Interviewer: The target is a DUF1801 domain-containing protein from Pseudomonadota: MRSKLLSLRELIYRTAAETDGVGGLEETLKWGEPAYLTTNKSGSTIRLGWKKSAPSQCALYFHCQTNLIETFRTLFPNEFKFEGNRAIVFEEVAPLPMDSLAFCIAAALTYHHNKAVSRKVC

The starting minibinder is: MSKKERRKRKKRILKIIDNLEDMAGLLDRMMRKSGKGDKKERRLARRVMRKIREKKAELEKLQ

Structure prediction before any mutation:
């Protein structure tokens, strides 16, 4: 499980570096789990967690007020396992769908930036 | 279905449509920056853009 969590963490940082407007990330611990915040406030928070009750699983958590999980479920209904309105869930033994996942992370890291740009164009 | 439930569903659908429009804009900006150098990234971008258009159209019919 450690290697899967490290791969997800690496993908979060790589996506931030490759996506214009994100800039720097701050990693903090919330109840023992890492949370990733954009220092310039371009995006919404992503949390990364290991599921103790299901030790073969880990998850990326997205803020429910963004409706991003519901949006991702609409776009990628068969590419990810979703839990409620908060999480994409990963099995330890399953390969990560890196390309689609990177896009989901980029959407979260630019969430507020995208809203600001949309309002300016209108 | 109650009036409250219809309003909540409509708000949820409109939020998803708004997110899809934002994600299309994000994807367009990523494609412009990437140029033609990464074939895999361009294939992903085209596939995701098609999904966005299809799902947006589906949701707009529910309005």

Designer: Every verdict on binding comes from a predicted interface, so structures and outcomes alike are computed rather than measured.

Interviewer: The first mutant puts I16→Y, D18→Y and L27→G into the binder. Is that a predicted gain, loss or no change?

Designer: A loss. All three lie in helix 1. Y16 hydrogen-bonds to target E70 but leaves T71, Y18 gives up the salt bridge to target K115, and G27 only grazes target F103, which leucine rests against. Glycine also tends to destabilize helices, but the blame cannot be divided. The start remains the parent sequence.

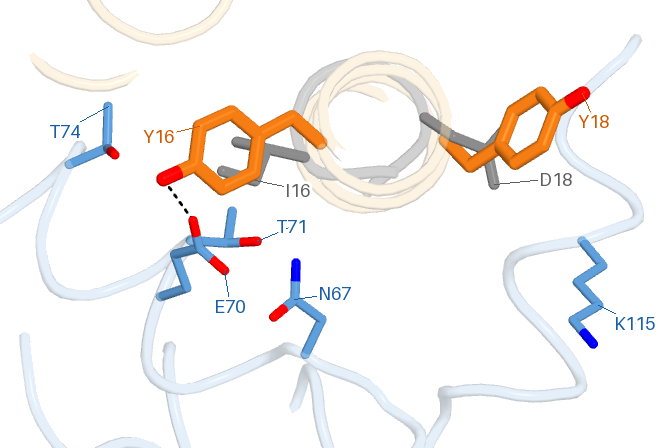
I16→Y and D18→Y near target E70, T71 and K115, with old side chains gray, new ones orange and target residues blue. Dashes in these pictures mark polar contacts in a single prediction; a bond that most other predictions lack is treated as absent in the text.

Interviewer: Is R12→Y predicted to strengthen or weaken binding?

Designer: Neither; predicted binding stays about the same. In helix 1, arginine forms a salt bridge with target E70, whereas tyrosine simply leans on it. That charge pair seems dispensable, though the parent sequence keeps R12.

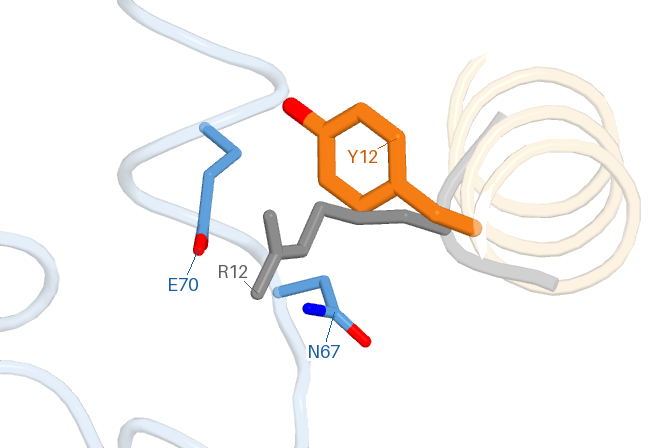
R12→Y beside target N67 and E70.

Interviewer: Is L26→T with K51→Y and K55→L a modelled improvement or a regression?

Designer: A large regression. L26, in helix 1, lies against target F103, A106 and A107. The smaller, polar threonine keeps only A106 of these and hydrogen-bonds to target T110 and N114. In helix 2, Y51 loses the salt bridge to target E79, and L55 lets go of target T74. Poorer cover of a nonpolar patch may contribute.

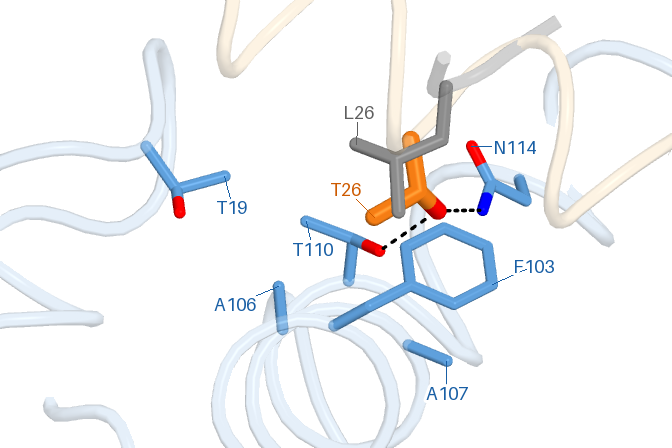
L26→T among target F103, A106, A107, T110 and N114.

Interviewer: Which way should K55→H alone shift affinity?

Designer: Downward; predicted affinity drops sharply. Histidine touches target T74 just as lysine does, so the local contact does not explain it. The binder shifts its pose, however, and its R12 and I16 lose their hold on target E70, which may be the cost.

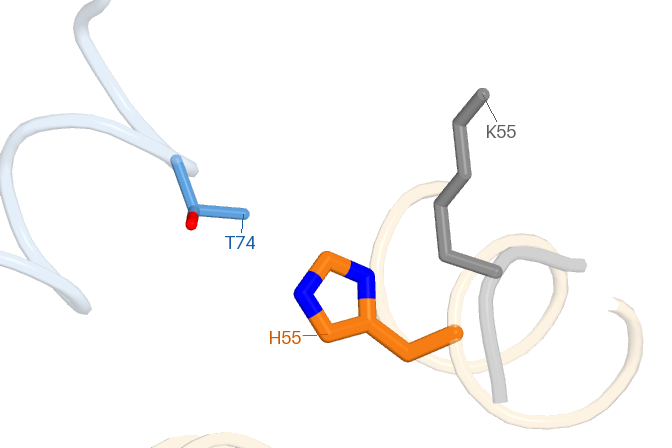
K55→H by target T74, with the old binder laid onto the new pose.

Interviewer: Does L26→F enhance predicted binding?

Designer: Yes, it does. Phenylalanine keeps target F103 and A106 and reaches T19 in place of A107, while binder M23 moves from target L75 to T71. The broad ring probably fills this largely nonpolar site more fully. This mutant becomes the parent sequence.

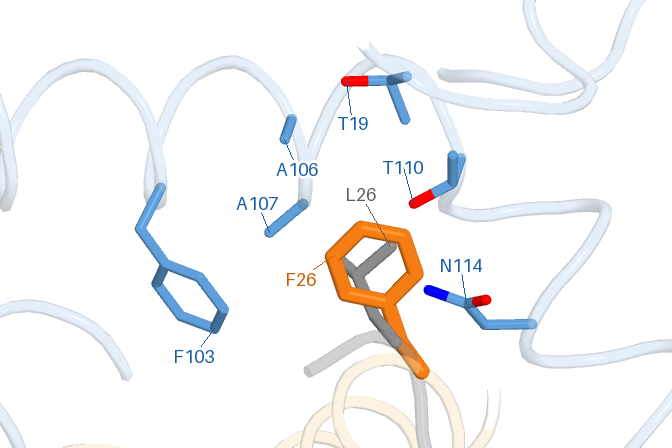
L26→F among target T19, F103, A106 and A107.

Interviewer: Gain, loss or no change from F26→I?

Designer: A predicted loss, so F26 stays. Isoleucine touches target A106 and A107 but misses T19 and F103. Being hydrophobic is apparently not enough here; reach and shape seem to count too.

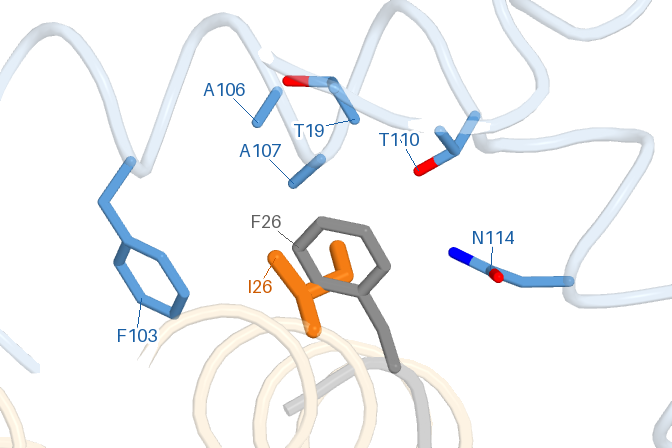
F26→I among target T19, F103, A106 and A107.

Interviewer: Is D18→Y by itself expected to strengthen or weaken binding?

Designer: To weaken it. Aspartate pairs with the positive charge of target K115, which tyrosine hardly brushes. Binder D22 and R29 also lose their hydrogen bonds to target S118 and N114, so the damage may extend across this polar cluster.

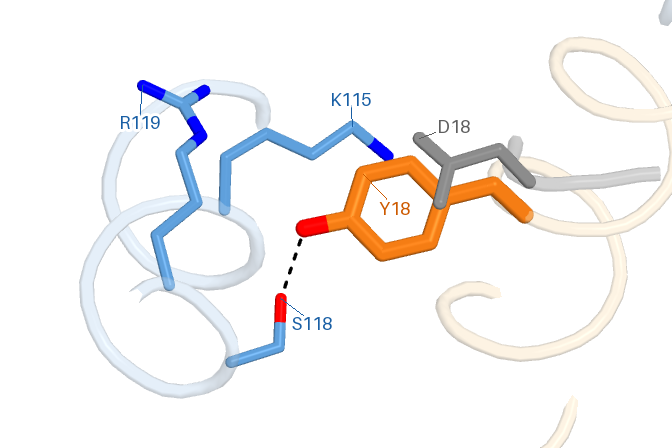
D18→Y near target K115, S118 and R119.

Interviewer: Is R12→V with L44→A and R47→V an improvement or a regression over the parent sequence?

Designer: A predicted regression. V12 loses the salt bridge to target E70. In helix 2, A44 falls short of target F76 and F103, and V47 loses both a salt bridge to target E79 and a hydrogen bond to the target's L75 backbone. The shorter side chains plausibly leave too much uncovered, though none is tested alone.

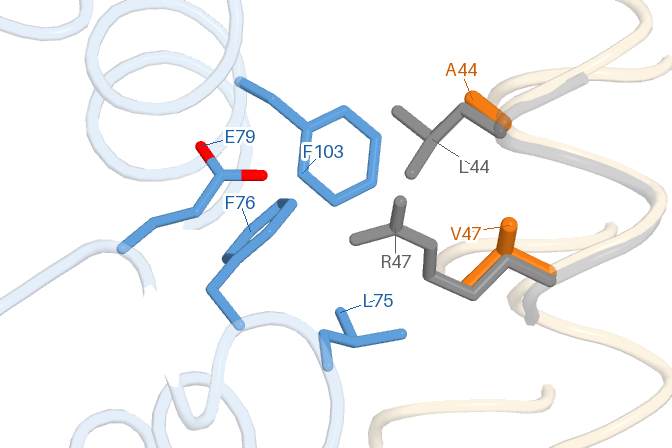
R47→V and L44→A facing target L75, F76, E79 and F103.

Interviewer: Where do D22→I, K40→R and L44→V take affinity?

Designer: Downward, by prediction. In helix 1, I22 rests against target N114 and K115 but cannot reproduce aspartate's salt bridge to K115 or hydrogen bond to S118. Binder D18 loses its salt bridge too. In helix 2, R40 preserves the charge pair with target D99, while V44 keeps target F103 but loses F76. Either region could be responsible.

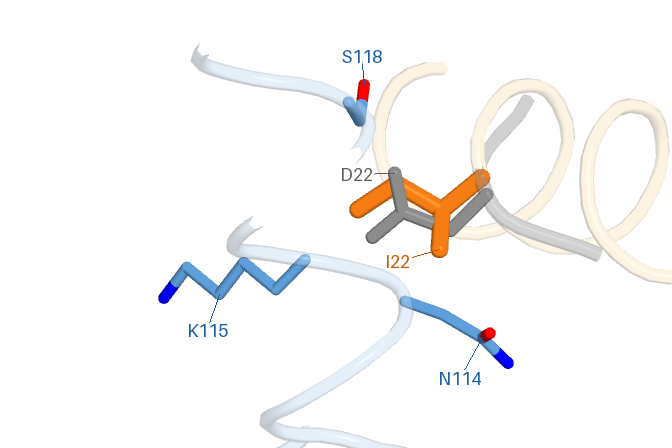
D22→I beside target N114, K115 and S118.

Interviewer: Does combining D18→W, D22→H and R47→Y enhance binding?

Designer: No, predicted binding is essentially unaltered, and the parent sequence stands. Salt bridges to target K115 and E79 disappear. However, W18 lies against target K115, H22 hydrogen-bonds to target T110 and touches H113, and Y47 retains the bond to the target's L75 backbone. The new contacts may offset the lost charge pairs.

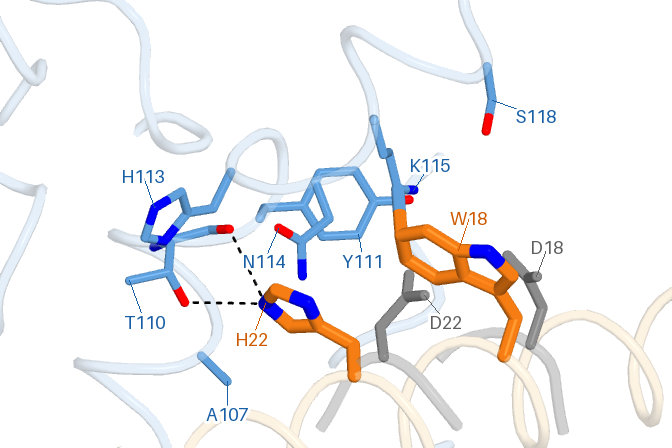
D22→H and D18→W near target T110, H113, N114 and K115.

Interviewer: Gain, loss or no change from R12→K, K15→Y and I16→Y?

Designer: A large predicted loss. In the parent sequence, these helix 1 positions meet target N67, E70 and T74. The mutant cannot be placed reliably on the target, so there are no new contacts to interpret. Adjacent tyrosines might crowd this polar stretch, but that is conjecture.

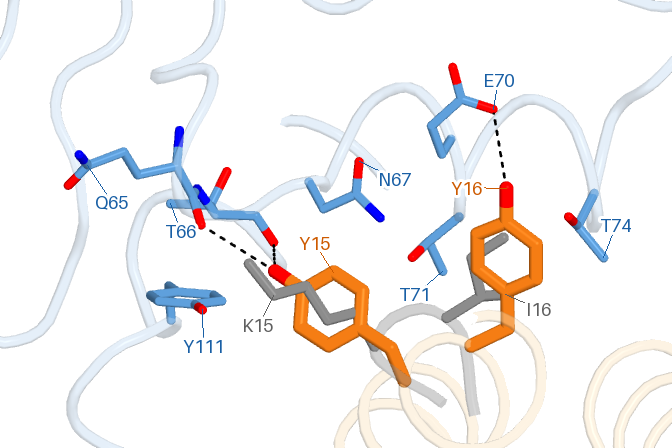
K15→Y and I16→Y with target N67, E70, T74 and Y111.

Interviewer: Are M23→L, K36→N and K40→Y predicted to strengthen or weaken binding?

Designer: To strengthen it. In helix 1, M23 touches target T71, F72 and F103, whereas leucine settles against F103 and A107. Y40 trades the salt bridge with target D99 for hydrogen bonds to the side chain and backbone of target S100, still touching D99. Position 36, in a loop, makes no lasting contact either way. A better nonpolar fit or the new hydrogen bonds could explain the gain, and all three substitutions enter the parent sequence.

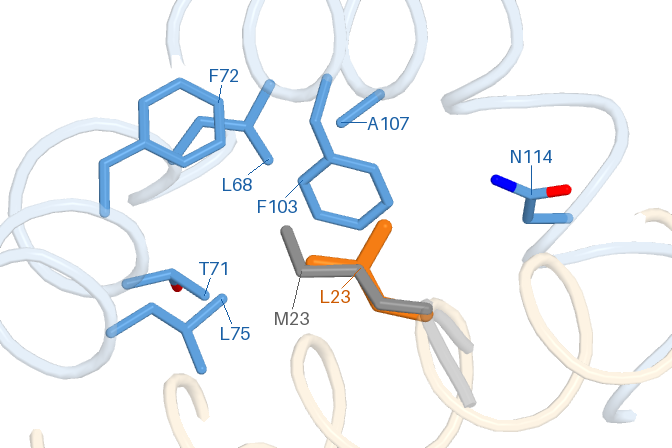
M23→L among target T71, F72, F103 and A107.

Interviewer: Is K15→R with D22→I and L44→V an improvement or a regression?

Designer: Neither; it is predicted to perform on par and is not kept. R15 swaps a hydrogen bond to target Y111 for one to the Q65 backbone, and lysine's close approach to the like-charged target K115 is gone. I22 again sacrifices polar bonds, and V44 loses target F76. Added contact between binder F26 and target T110 may help compensate.

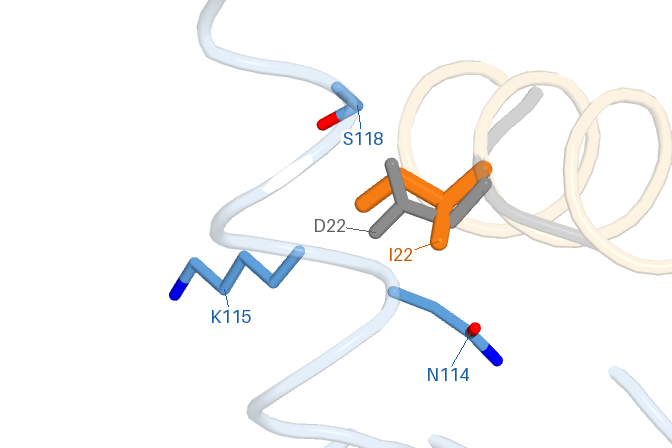
D22→I with target N114, K115 and S118.

Interviewer: In which direction do D22→I, M30→E and V48→I move affinity?

Designer: Neither direction; computed affinity is about unchanged. I22 again lies against target N114 and K115 as the salt bridges there vanish. In helix 1, M30 has no steady partner and E30 only skims target E18, T19 and D20. In helix 2, I48 meets target L75 as valine does. The parent sequence stays.

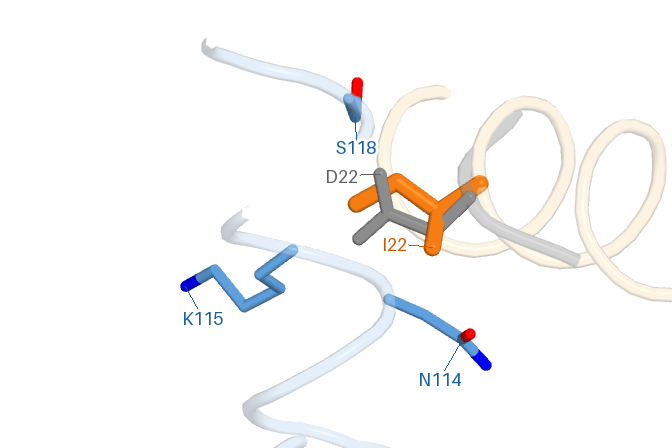
D22→I next to target N114, K115 and S118.

Interviewer: Does K15→R with L44→V and Q63→L enhance binding?

Designer: No, it reduces predicted binding. R15 bonds to the target's Q65 backbone but leaves N67 and Y111. V44 exchanges target F76 and F103 for D99, and binder Y40 loses its bonds to target S100. Position 63, at the binder's tip, has no steady contact before or after. Since K15→R and L44→V are tolerated alongside D22→I, their effect seems to depend on context.

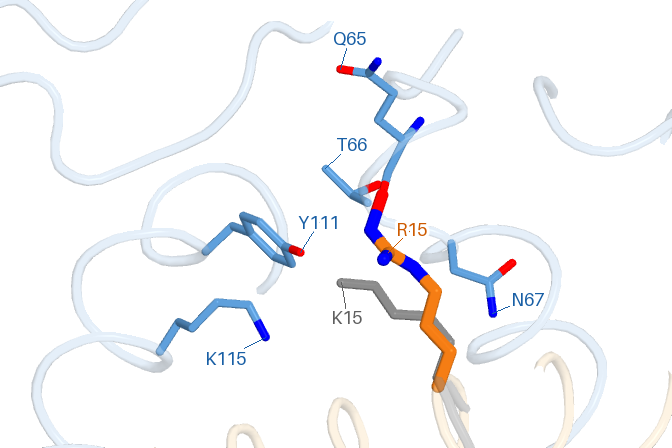
K15→R near target Q65, N67, Y111 and K115.

Interviewer: Gain, loss or no change from K15→R, D22→I and K55→A?

Designer: No appreciable change is predicted. R15 keeps target N67, I22 repeats its trade of charge pairing for packing, and A55 loses target T74, while binder R12 regains its salt bridge to target E70. Lysine therefore seems replaceable at 55 in this setting, suggesting that histidine's penalty involves more than removing it.

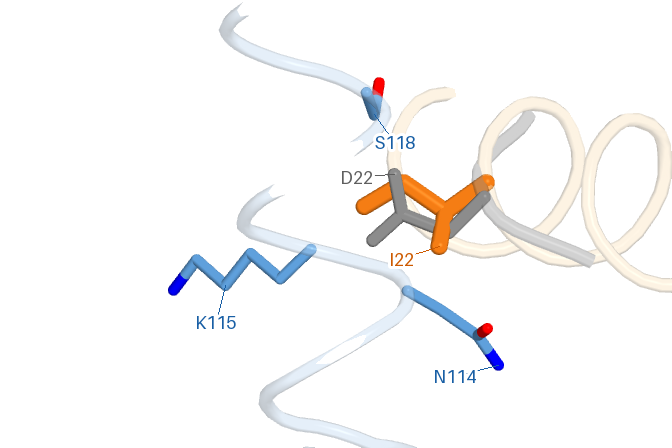
D22→I alongside target N114, K115 and S118.

Interviewer: Which design comes out best overall?

Designer: The one carrying M23→L, L26→F, K36→N and K40→Y, which has a confidently modelled interface and is predicted to bind far better than the start: MSKKERRKRKKRILKIIDNLEDLAGFLDRMMRKSGNGDKYERRLARRVMRKIREKKAELEKLQ

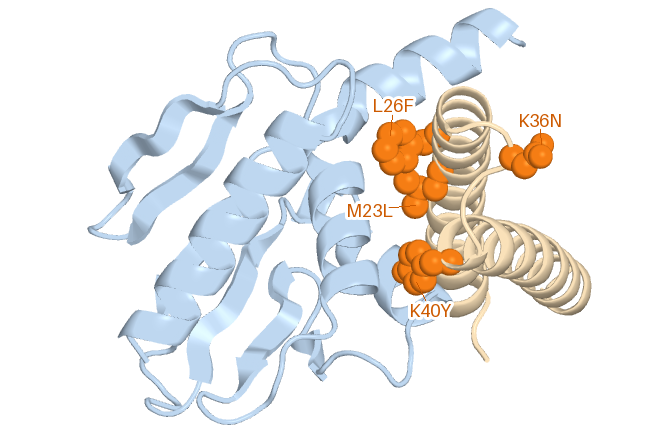
The whole final complex, with the target pale blue, the binder pale orange and side chains that differ from the start as orange spheres.

Interviewer: What does this target want from a binder?

Designer: The predictions favor a hydrophobic face over target L75, F76, F103, A106 and A107, supplied by binder L20, L23, F26, L27, L44 and V48. The clearest preference is at 26, where phenylalanine beats both leucine and isoleucine. Leucine at 23 and a hydrogen-bonding tyrosine at 40 are supported only as part of a combined change.

Polar side chains surround that face. Binder N19 bonds to target T66 and T71, binder R29 to target N114, and binder K33 pairs with target D20. Binder D18 and D22 pair with target K115, although some mutants that substitute packing there break even.

The predictions disfavor tyrosine at 18, isoleucine at 26 and histidine at 55, each tested alone. With less certainty, they also warn against tyrosine at 16, glycine at 27 and shortening L44, which appear only in combinations and never in one that improves predicted binding.